Side-chain changes in a minibinder against a CENP-V/GFA domain protein

Our target is a CENP-V/GFA domain-containing protein from Sphingomonadaceae, or possibly one domain of it: MVRLRQSAKGRGAERCADCRIARSAAFEEGCLNLAITGGCQCSAVRYSLEGALPAAYACHCGECKKQSASAFSMSVAIDTANLRWTGDPAMFETVAFSGARKLCYFCANCGTRLWHRGSEDSAAASLKVGTLDDPAGIEPMGHLWVSKMQPGITIAKDVPAFDTQPDDVAAWRTSLVKR

Our starting design is a 94-residue minibinder: GVVEEDKVVNFEGEDIPVLVFYPVHNPKIRVGQFKFKDKSYNLVLTDDGDLLLMEVDENDDDIMEGKVVKHYSPEEVKGMSFEEKIKLALKYLQ

Co-folded model of the target and the binder:
């Protein structure tokens, strides 16, 4: 295989060896297109992400509980230039806690939330960890809004926890990349 | 979408222009954007009633951008109008 995601998209989700083969093809030397793949529950929306996966974080705020339908959401901040997808995700517009616009992309067929971004042109997006084909080795490097944390959740000892969020989110994200 | 409204808040004799906006699908969330003392701020009322005063770069659309300057719990601001919340934030910043 010459390209990372050639012919891997389109008909039928890559739920079998092909998903693993596409990931293996992404490891081809010299291109460093180590495609990390994922998608929605029904596979109508599939994506690939070039490069290494950035550090993940968890958010316990009420909006993140609703968007994840869970006790918290786990996300990675990605460069949108590295993201490619097939299918037609729907969009829900809201406001982020920073006060910025937030465009929330999800599968119109199954409802799975996929990624959020500030505009159609923004360089950054928040990708939902639960949509990855292989999430097993991913752990949160920080917890936001633990003032809203559901009872019964334990945060690992040396992982930063913030009542709301870091005072300077950009500096905090940069510190995670250096790890 | 998002609904936007231009407002003016009088604070101690000064008229402060404030852009107020909220998502159509959840109008409990409100944002007041304003400038004060040469800095840009977003005052964010969350769905749960938390009030965040954020110092922001008005030209950065990253949903994670901003510095938390002050957080008011729901109990601290319960019963206040959004204009009163803006004045509370301005008092903190002065």
């Amino acid at each position: 295989m010459v390209r990372l995601r050639q012919s891997a998209k389109g008909r039928g989700a890559e739920r079998c060896a092909d998903c693993r083969i596409a990931r293996s093809a992404a490891f081809e030397e010299g291109c460093l297109n180590l495609a990390i793949t994922g998608g929605c529950q029904c596979s109508a929306v599939r994506y690939s992400l070039e490069g290494a996966l950035p550090a993940a974080y968890a958010c316990h705020c009420g909006e993140c509980k609703k968007q994840s339908a869970s006790a918290f959401s786990m996300s990675v901040a990605i460069d949108t230039a590295n993201l490619r997808w097939t299918g037609d995700p729907a969009m829900f517009e809201t406001v982020a806690f920073s006060g910025a616009r937030k465009l929330c992309y999800f599968c119109a067929n199954c409802g799975t939330r996929l990624w959020h971004r500030g505009s159609e042109d923004s360089a950054a997006a928040s990708l939902k960890v639960g949509t990855l084909d292989d999430p097993a080795g991913i752990e949160p490097m920080g917890h936001l809004w633990v003032s809203k944390m559901q009872p019964g959740i334990t945060i690992a000892k040396d992982v930063p926890a913030f009542d709301t969020q870091p005072d300077d989110v950009a500096a905090w994200r940069t510190s995670l990349v250096k790890r | 979408g998002v609904v936007e409204e231009d407002k003016v808040v009088n604070f101690e004799g000064e008229d402060i222009p404030v852009l107020v906006f909220y998502p159509v699908h959840n109008p409990k969330i409100r944002v007041g954007q304003f400038k004060f003392k040469d800095k840009s701020y977003n005052l964010v009322l969350t769905d749960d009633g938390d009030l965040l005063l954020m110092e922001v770069d008005e030209n950065d659309d990253d949903i994670m951008e901003g510095k938390v300057v002050k957080h008011y719990s729901p109990e601290e601001v319960k019963g206040m109008s959004f204009e009163e919340k803006i004045k509370l934030a301005l008092k903190y910043l002065q």

The site centres on the target's Phe92 to Lys102, two strands joined by a loop bearing Phe97 and Ser98. The binder lays its strands against this stretch, while its loop at residues 61 to 64 reaches toward target His116, Ser122 and Arg173. Further binder strands meet target Trp145, Lys148 and Thr164 to Asp168.

Every structure and outcome here comes from computation, with none measured by experiment. Each step mutates the binder that leads so far, which we call the incumbent.

1. We begin with Asn42→Asp in strand 4 and Glu65→Asp in a loop, and the pair ranks lower than the starting design. Asn42 hydrogen-bonds to the backbone of target Ser98 and rests against Gly99, whereas aspartate only grazes them. Asp65 gains a salt bridge to target Arg173. The lost hydrogen bond may outweigh that gain, but we cannot separate the two mutations.

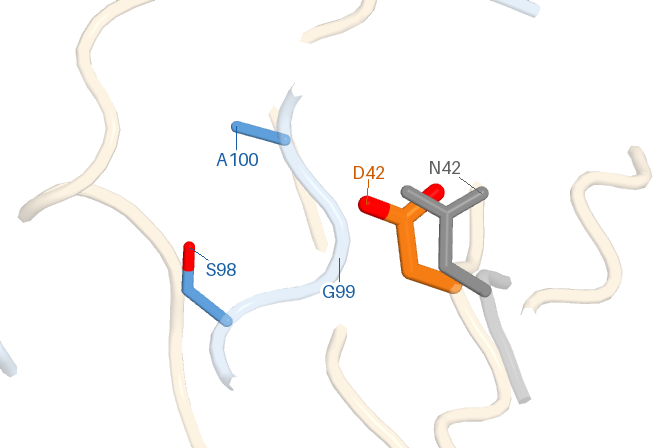
Asn42→Asp beside target Ser98, Gly99 and Ala100, with the old side chain in gray, the new one in orange and target residues in blue. Here and below, any dashes link polar atoms that lie close in one sampled model; only those that persist from model to model count as bonds in the text.

2. Phe21→Tyr, in strand 2, outperforms the starting design in silico and becomes the incumbent. Phenylalanine lies against target Val95. Tyrosine keeps that contact, extends to target Gly99 and hydrogen-bonds to its backbone. The added hydroxyl probably explains the gain, supplying a polar partner at no cost to the ring's packing.

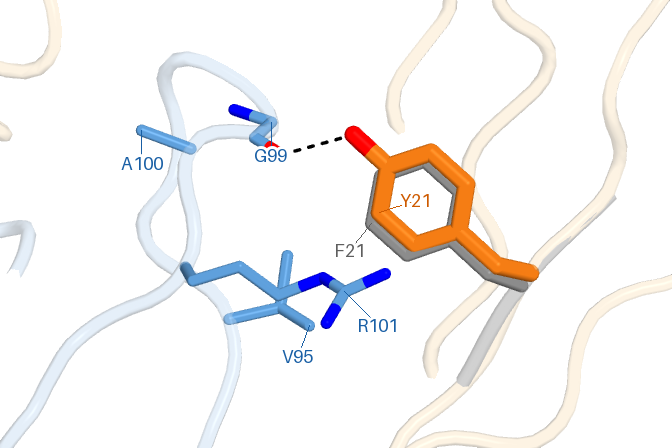
Phe21→Tyr with target Val95, Gly99 and Arg101.

3. Two loop mutations, Ile29→Glu and Ile63→Val, together score below the incumbent. Position 29, previously at the margin of the interface, now puts a negative charge near target Glu63. Val63 keeps the backbone hydrogen bond to target Ser98 and still meets Lys102 and His116, but trades Ala96 for Ala100. Charge repulsion, the smaller side chain or both could be responsible.

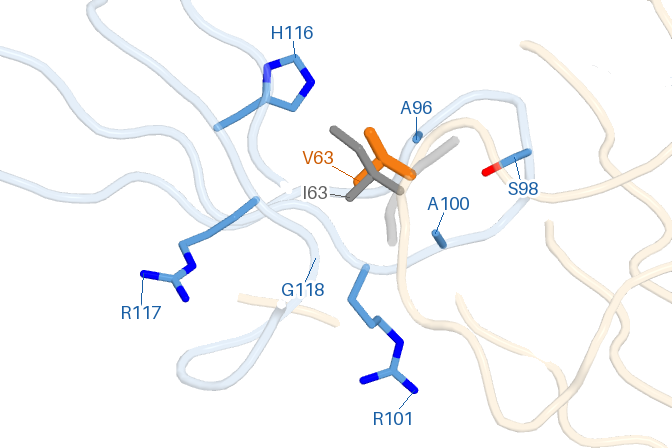
Ile63→Val among target Ala96, Ser98, Ala100 and His116.

4. Ile63→Tyr ranks higher, and we carry it forward. Tyrosine preserves isoleucine's contacts with target Ala96, Ser98, Lys102 and His116. It also reaches target Arg117 and Gly118 and forms a hydrogen bond with Ser126. This part of the target appears to have room that a large ring fills better than a short, branched side chain.

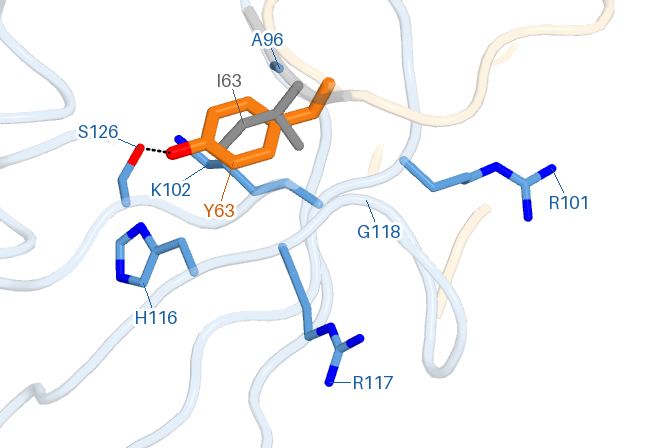
Ile63→Tyr with target Lys102, His116, Arg117, Gly118 and Ser126.

5. With Asp61→Gln, in the same loop, the design scores far below the incumbent. Aspartate hydrogen-bonds to target Ser119 and sits against Ser122, while glutamine finds no lasting partner. Elsewhere, among other shifts, binder His25 exchanges target Thr94 for Glu63, and binder Leu52 leaves target Phe97. The short carboxylate may help seat the binder as a whole.

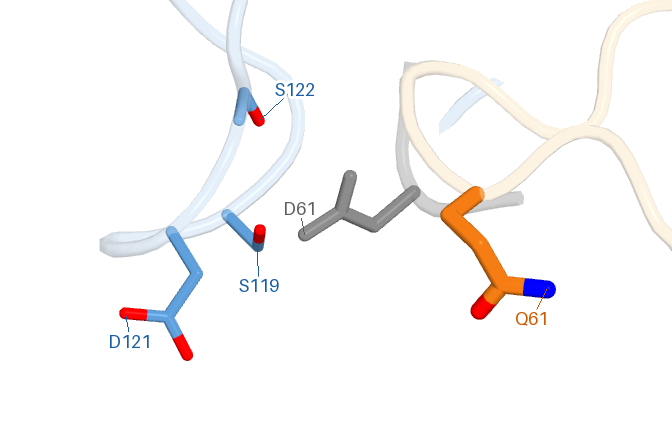
Asp61→Gln near target Ser119, Asp121 and Ser122.

6. Back in strand 2, Tyr21→Glu ranks about level with the incumbent, so tyrosine stays. Glutamate gives up the contacts with target Val95 and Gly99 and instead forms a salt bridge to Arg101. Binder Val2 meanwhile picks up target Glu93, Thr94 and Val95. These gains may offset the losses, suggesting that position 21 can use more than one kind of polar interaction.

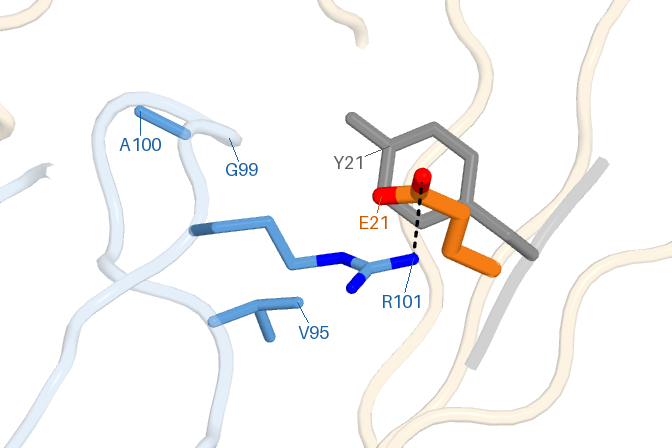
Tyr21→Glu with target Val95, Gly99 and Arg101.

7. Val2→Ile in strand 1 and Glu65→Ala in the loop jointly outperform the incumbent in silico, and both are kept. Val2 leans on target Arg101, whereas Ile2 lies against Glu93 and Arg5, making a backbone-to-backbone hydrogen bond with the latter. Position 65 only brushes target Ser98 and Ala170, before and after. The visible change is at position 2, but removing a charge at 65 could also matter, so the credit belongs to the pair.

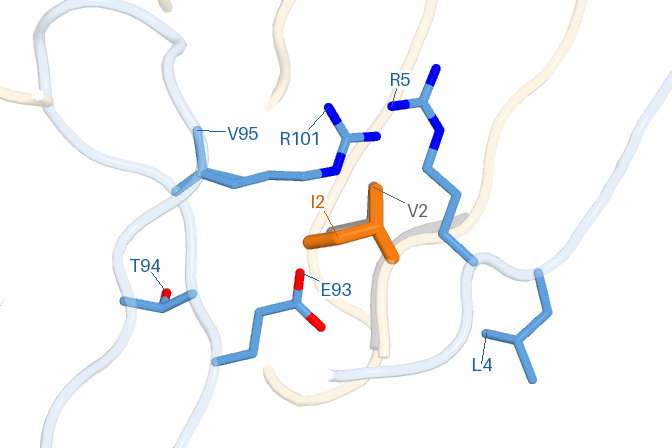
Val2→Ile beside target Arg5, Glu93 and Arg101.

8. The loop mutation Met64→Gln leaves the ranking essentially unchanged and is not adopted. Both side chains fit against target Val169 and Arg173, and glutamine adds hydrogen bonds to Tyr57 and Arg173. Next door, binder Tyr63 loses its hydrogen bond to target Ser126 but stays in contact. The new bonds may simply repay the cost of taking an amide out of water.

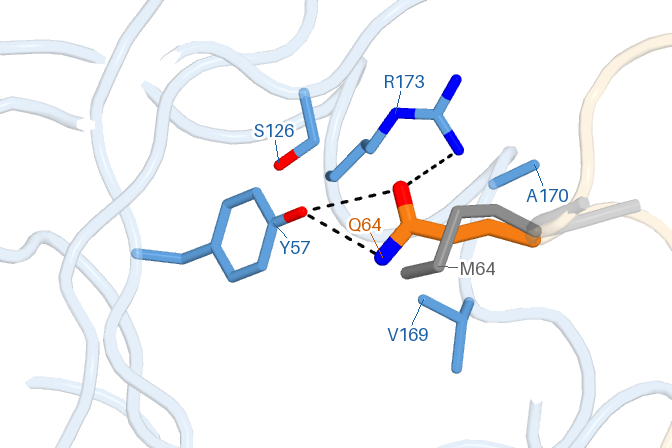
Met64→Gln with target Tyr57, Val169 and Arg173.

9. Tyr63→Phe scores on a par with the incumbent, which keeps its tyrosine. Phenylalanine covers the same target surface, including Lys102 and His116 through Gly118, and touches Ser126 without a hydrogen bond. Because only the hydroxyl has gone, we can infer that the gain in step 4 comes mainly from the aromatic ring.

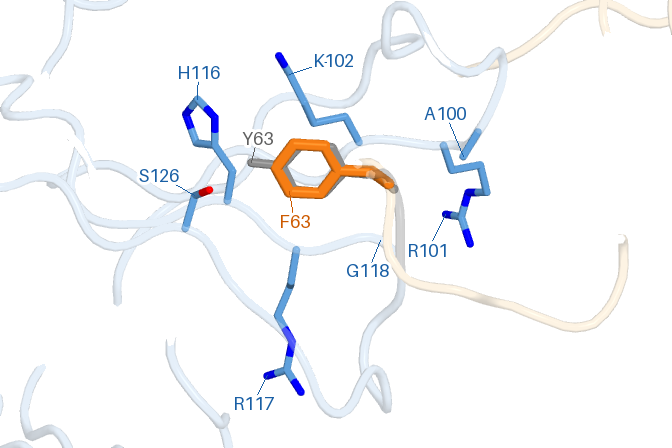
Tyr63→Phe among target Lys102, His116, Arg117, Gly118 and Ser126.

10. In strand 5, Asp50→Glu ranks about the same, and aspartate remains. Either acid rests on target Trp145 and makes a salt bridge with Lys148. The long, flexible lysine can plausibly accommodate an extra methylene in its partner.

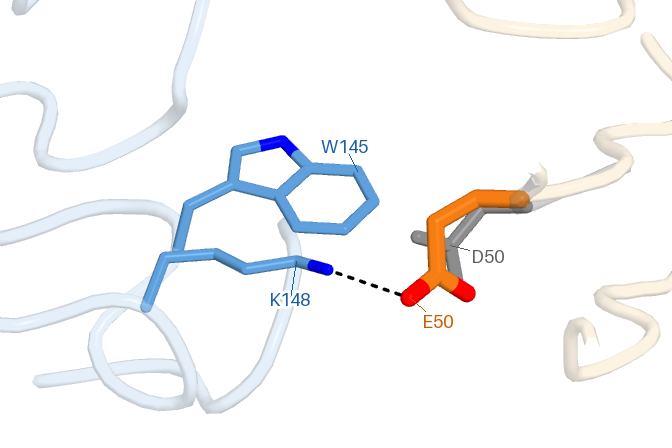
Asp50→Glu beside target Trp145 and Lys148.

11. Val68→Leu, in strand 6, scores above the incumbent and takes its place. Valine contacts target Gln165 and shares a main-chain hydrogen bond with Asp167. Leucine retains both and also packs against Asp167. Its longer reach seems to improve the fit where the backbones are already paired.

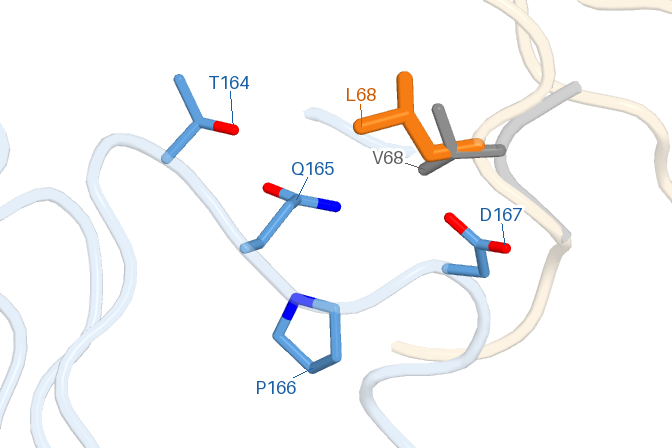
Val68→Leu alongside target Thr164 to Asp167.

12. Asp61→Glu and Ala65→Leu, both in the loop, together rank far lower than the incumbent. Asp61 sits against target Ser122, but glutamate holds no stable contact. Leu65, unlike the peripheral alanine, meets target Val169 and hydrogen-bonds through its backbone to Gln165. Between them, binder Asp62 loses target Ala124, and binder Tyr63 loses target Ala96 and Lys102. Step 5 makes the longer side chain at 61 a likely culprit, even with its charge intact, although leucine may also displace the loop.

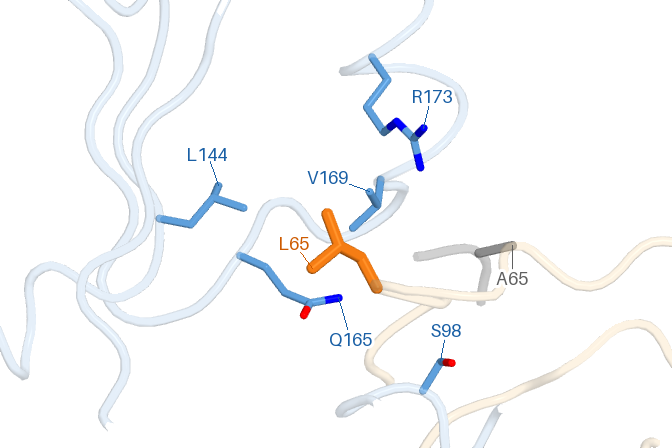
Ala65→Leu with target Ser98, Gln165 and Val169, with the old binder superimposed on the new pose.

13. Val44→Glu, in strand 4, underperforms the incumbent in silico. Like valine, glutamate touches target Phe97, and it adds a hydrogen bond to the backbone of Gly99, so the contacts alone do not explain the result. One possibility is that partly burying a carboxylate beside an aromatic ring costs more than the bond returns.

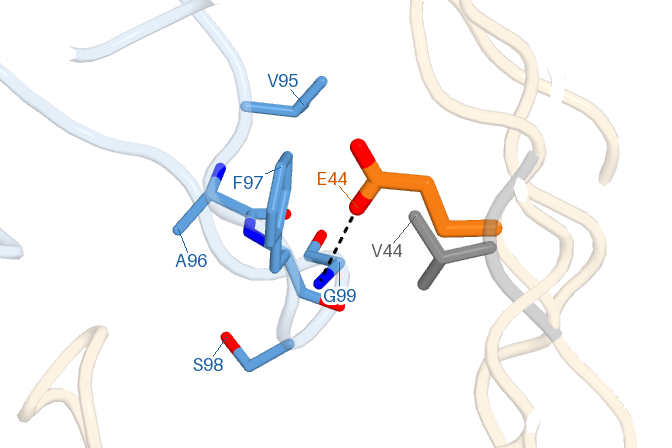
Val44→Glu near target Phe97, Ser98 and Gly99.

14. Returning to the loop, we find that Tyr63→Asn scores below the incumbent. The backbone hydrogen bond to target Ser98 survives, but all the ring's packing disappears, along with the bond to Ser126. Binder Asp62 also loses target Ala124. A small polar side chain apparently cannot fill the space that tyrosine and phenylalanine occupy.

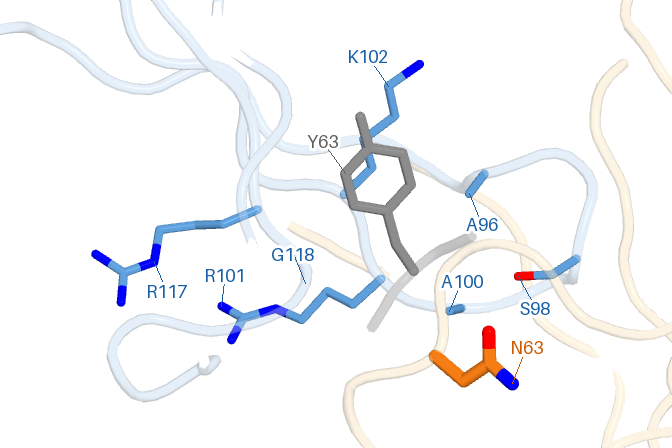
Tyr63→Asn with target Ala96, Ser98, Lys102 and Arg117.

15. Asn42→His, in strand 4, roughly ties with the incumbent, so asparagine stays. Histidine preserves the hydrogen bond to the backbone of target Ser98 and the contact with Gly99, and adds packing against Ser98. Asparagine and histidine can both donate a hydrogen bond, unlike the charged aspartate of step 1, and that may be what this position needs.

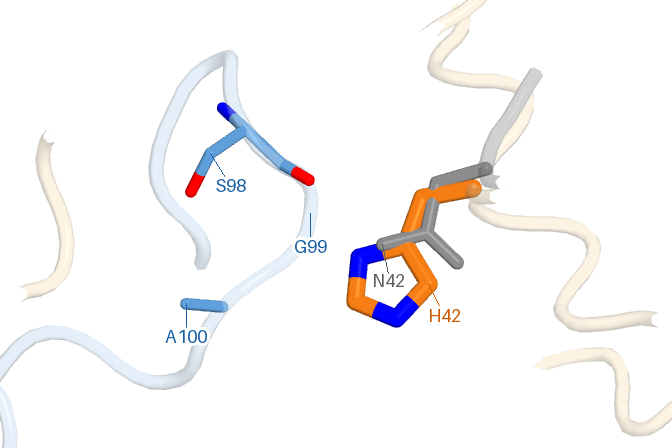
Asn42→His beside target Ser98, Gly99 and Ala100.

16. Asp48→Tyr in a loop and Lys67→Arg in strand 6 together rank lower, and the incumbent stands. Tyr48 lies against target Gly62 and Lys148 but forfeits aspartate's salt bridge to that lysine. Position 67 only skims target Asp167 with either side chain. The lost charge pair is the likelier cause, though this step does not isolate it.

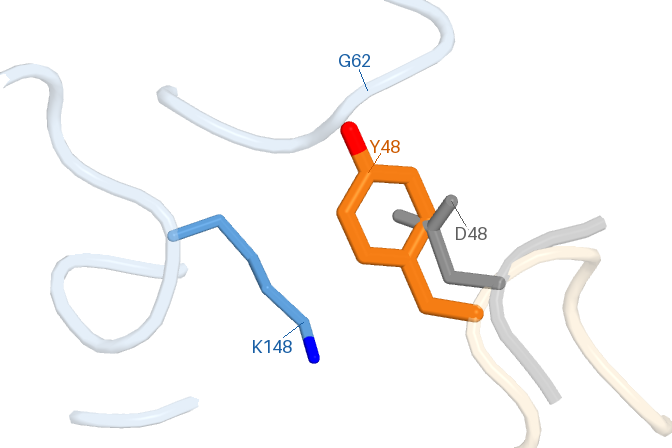
Asp48→Tyr with target Gly62 and Lys148.

The best design overall is the incumbent from step 11, carrying Val2→Ile, Phe21→Tyr, Ile63→Tyr, Glu65→Ala and Val68→Leu. It ranks far higher than the start, and its interface is predicted with confidence.

Here is its sequence: GIVEEDKVVNFEGEDIPVLVYYPVHNPKIRVGQFKFKDKSYNLVLTDDGDLLLMEVDENDDDYMAGKLVKHYSPEEVKGMSFEEKIKLALKYLQ

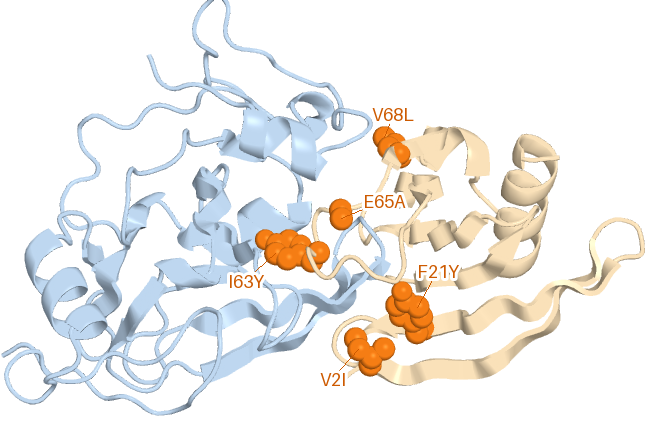
The final complex, with the target in pale blue, the binder in pale orange and the side chains that differ from the start as orange spheres.

So what does this target want from a binder? In the binder's loop, the predictions favor an aromatic ring at 63, tyrosine or phenylalanine, against target Lys102 and His116 to Gly118, and a short aspartate at 61 near target Ser122. On the strands, they favor a residue at 21 that can bond to target Gly99 or Arg101, a hydrogen-bond donor at 42 for target Ser98, nonpolar valine at 44 against target Phe97, and leucine at 68 beside target Asp167. Isoleucine at 2 and alanine at 65 are supported only as a pair. Acids at 48 and 50 complement target Lys148, with either length tolerated at 50, and position 64 accepts methionine or glutamine.

The predictions argue against lengthening residue 61, putting a small polar residue at 63 or placing an acid at 44. More tentatively, since these mutations come in pairs, they also disfavor an acid at 29 or 42 and the loss of the acid at 48.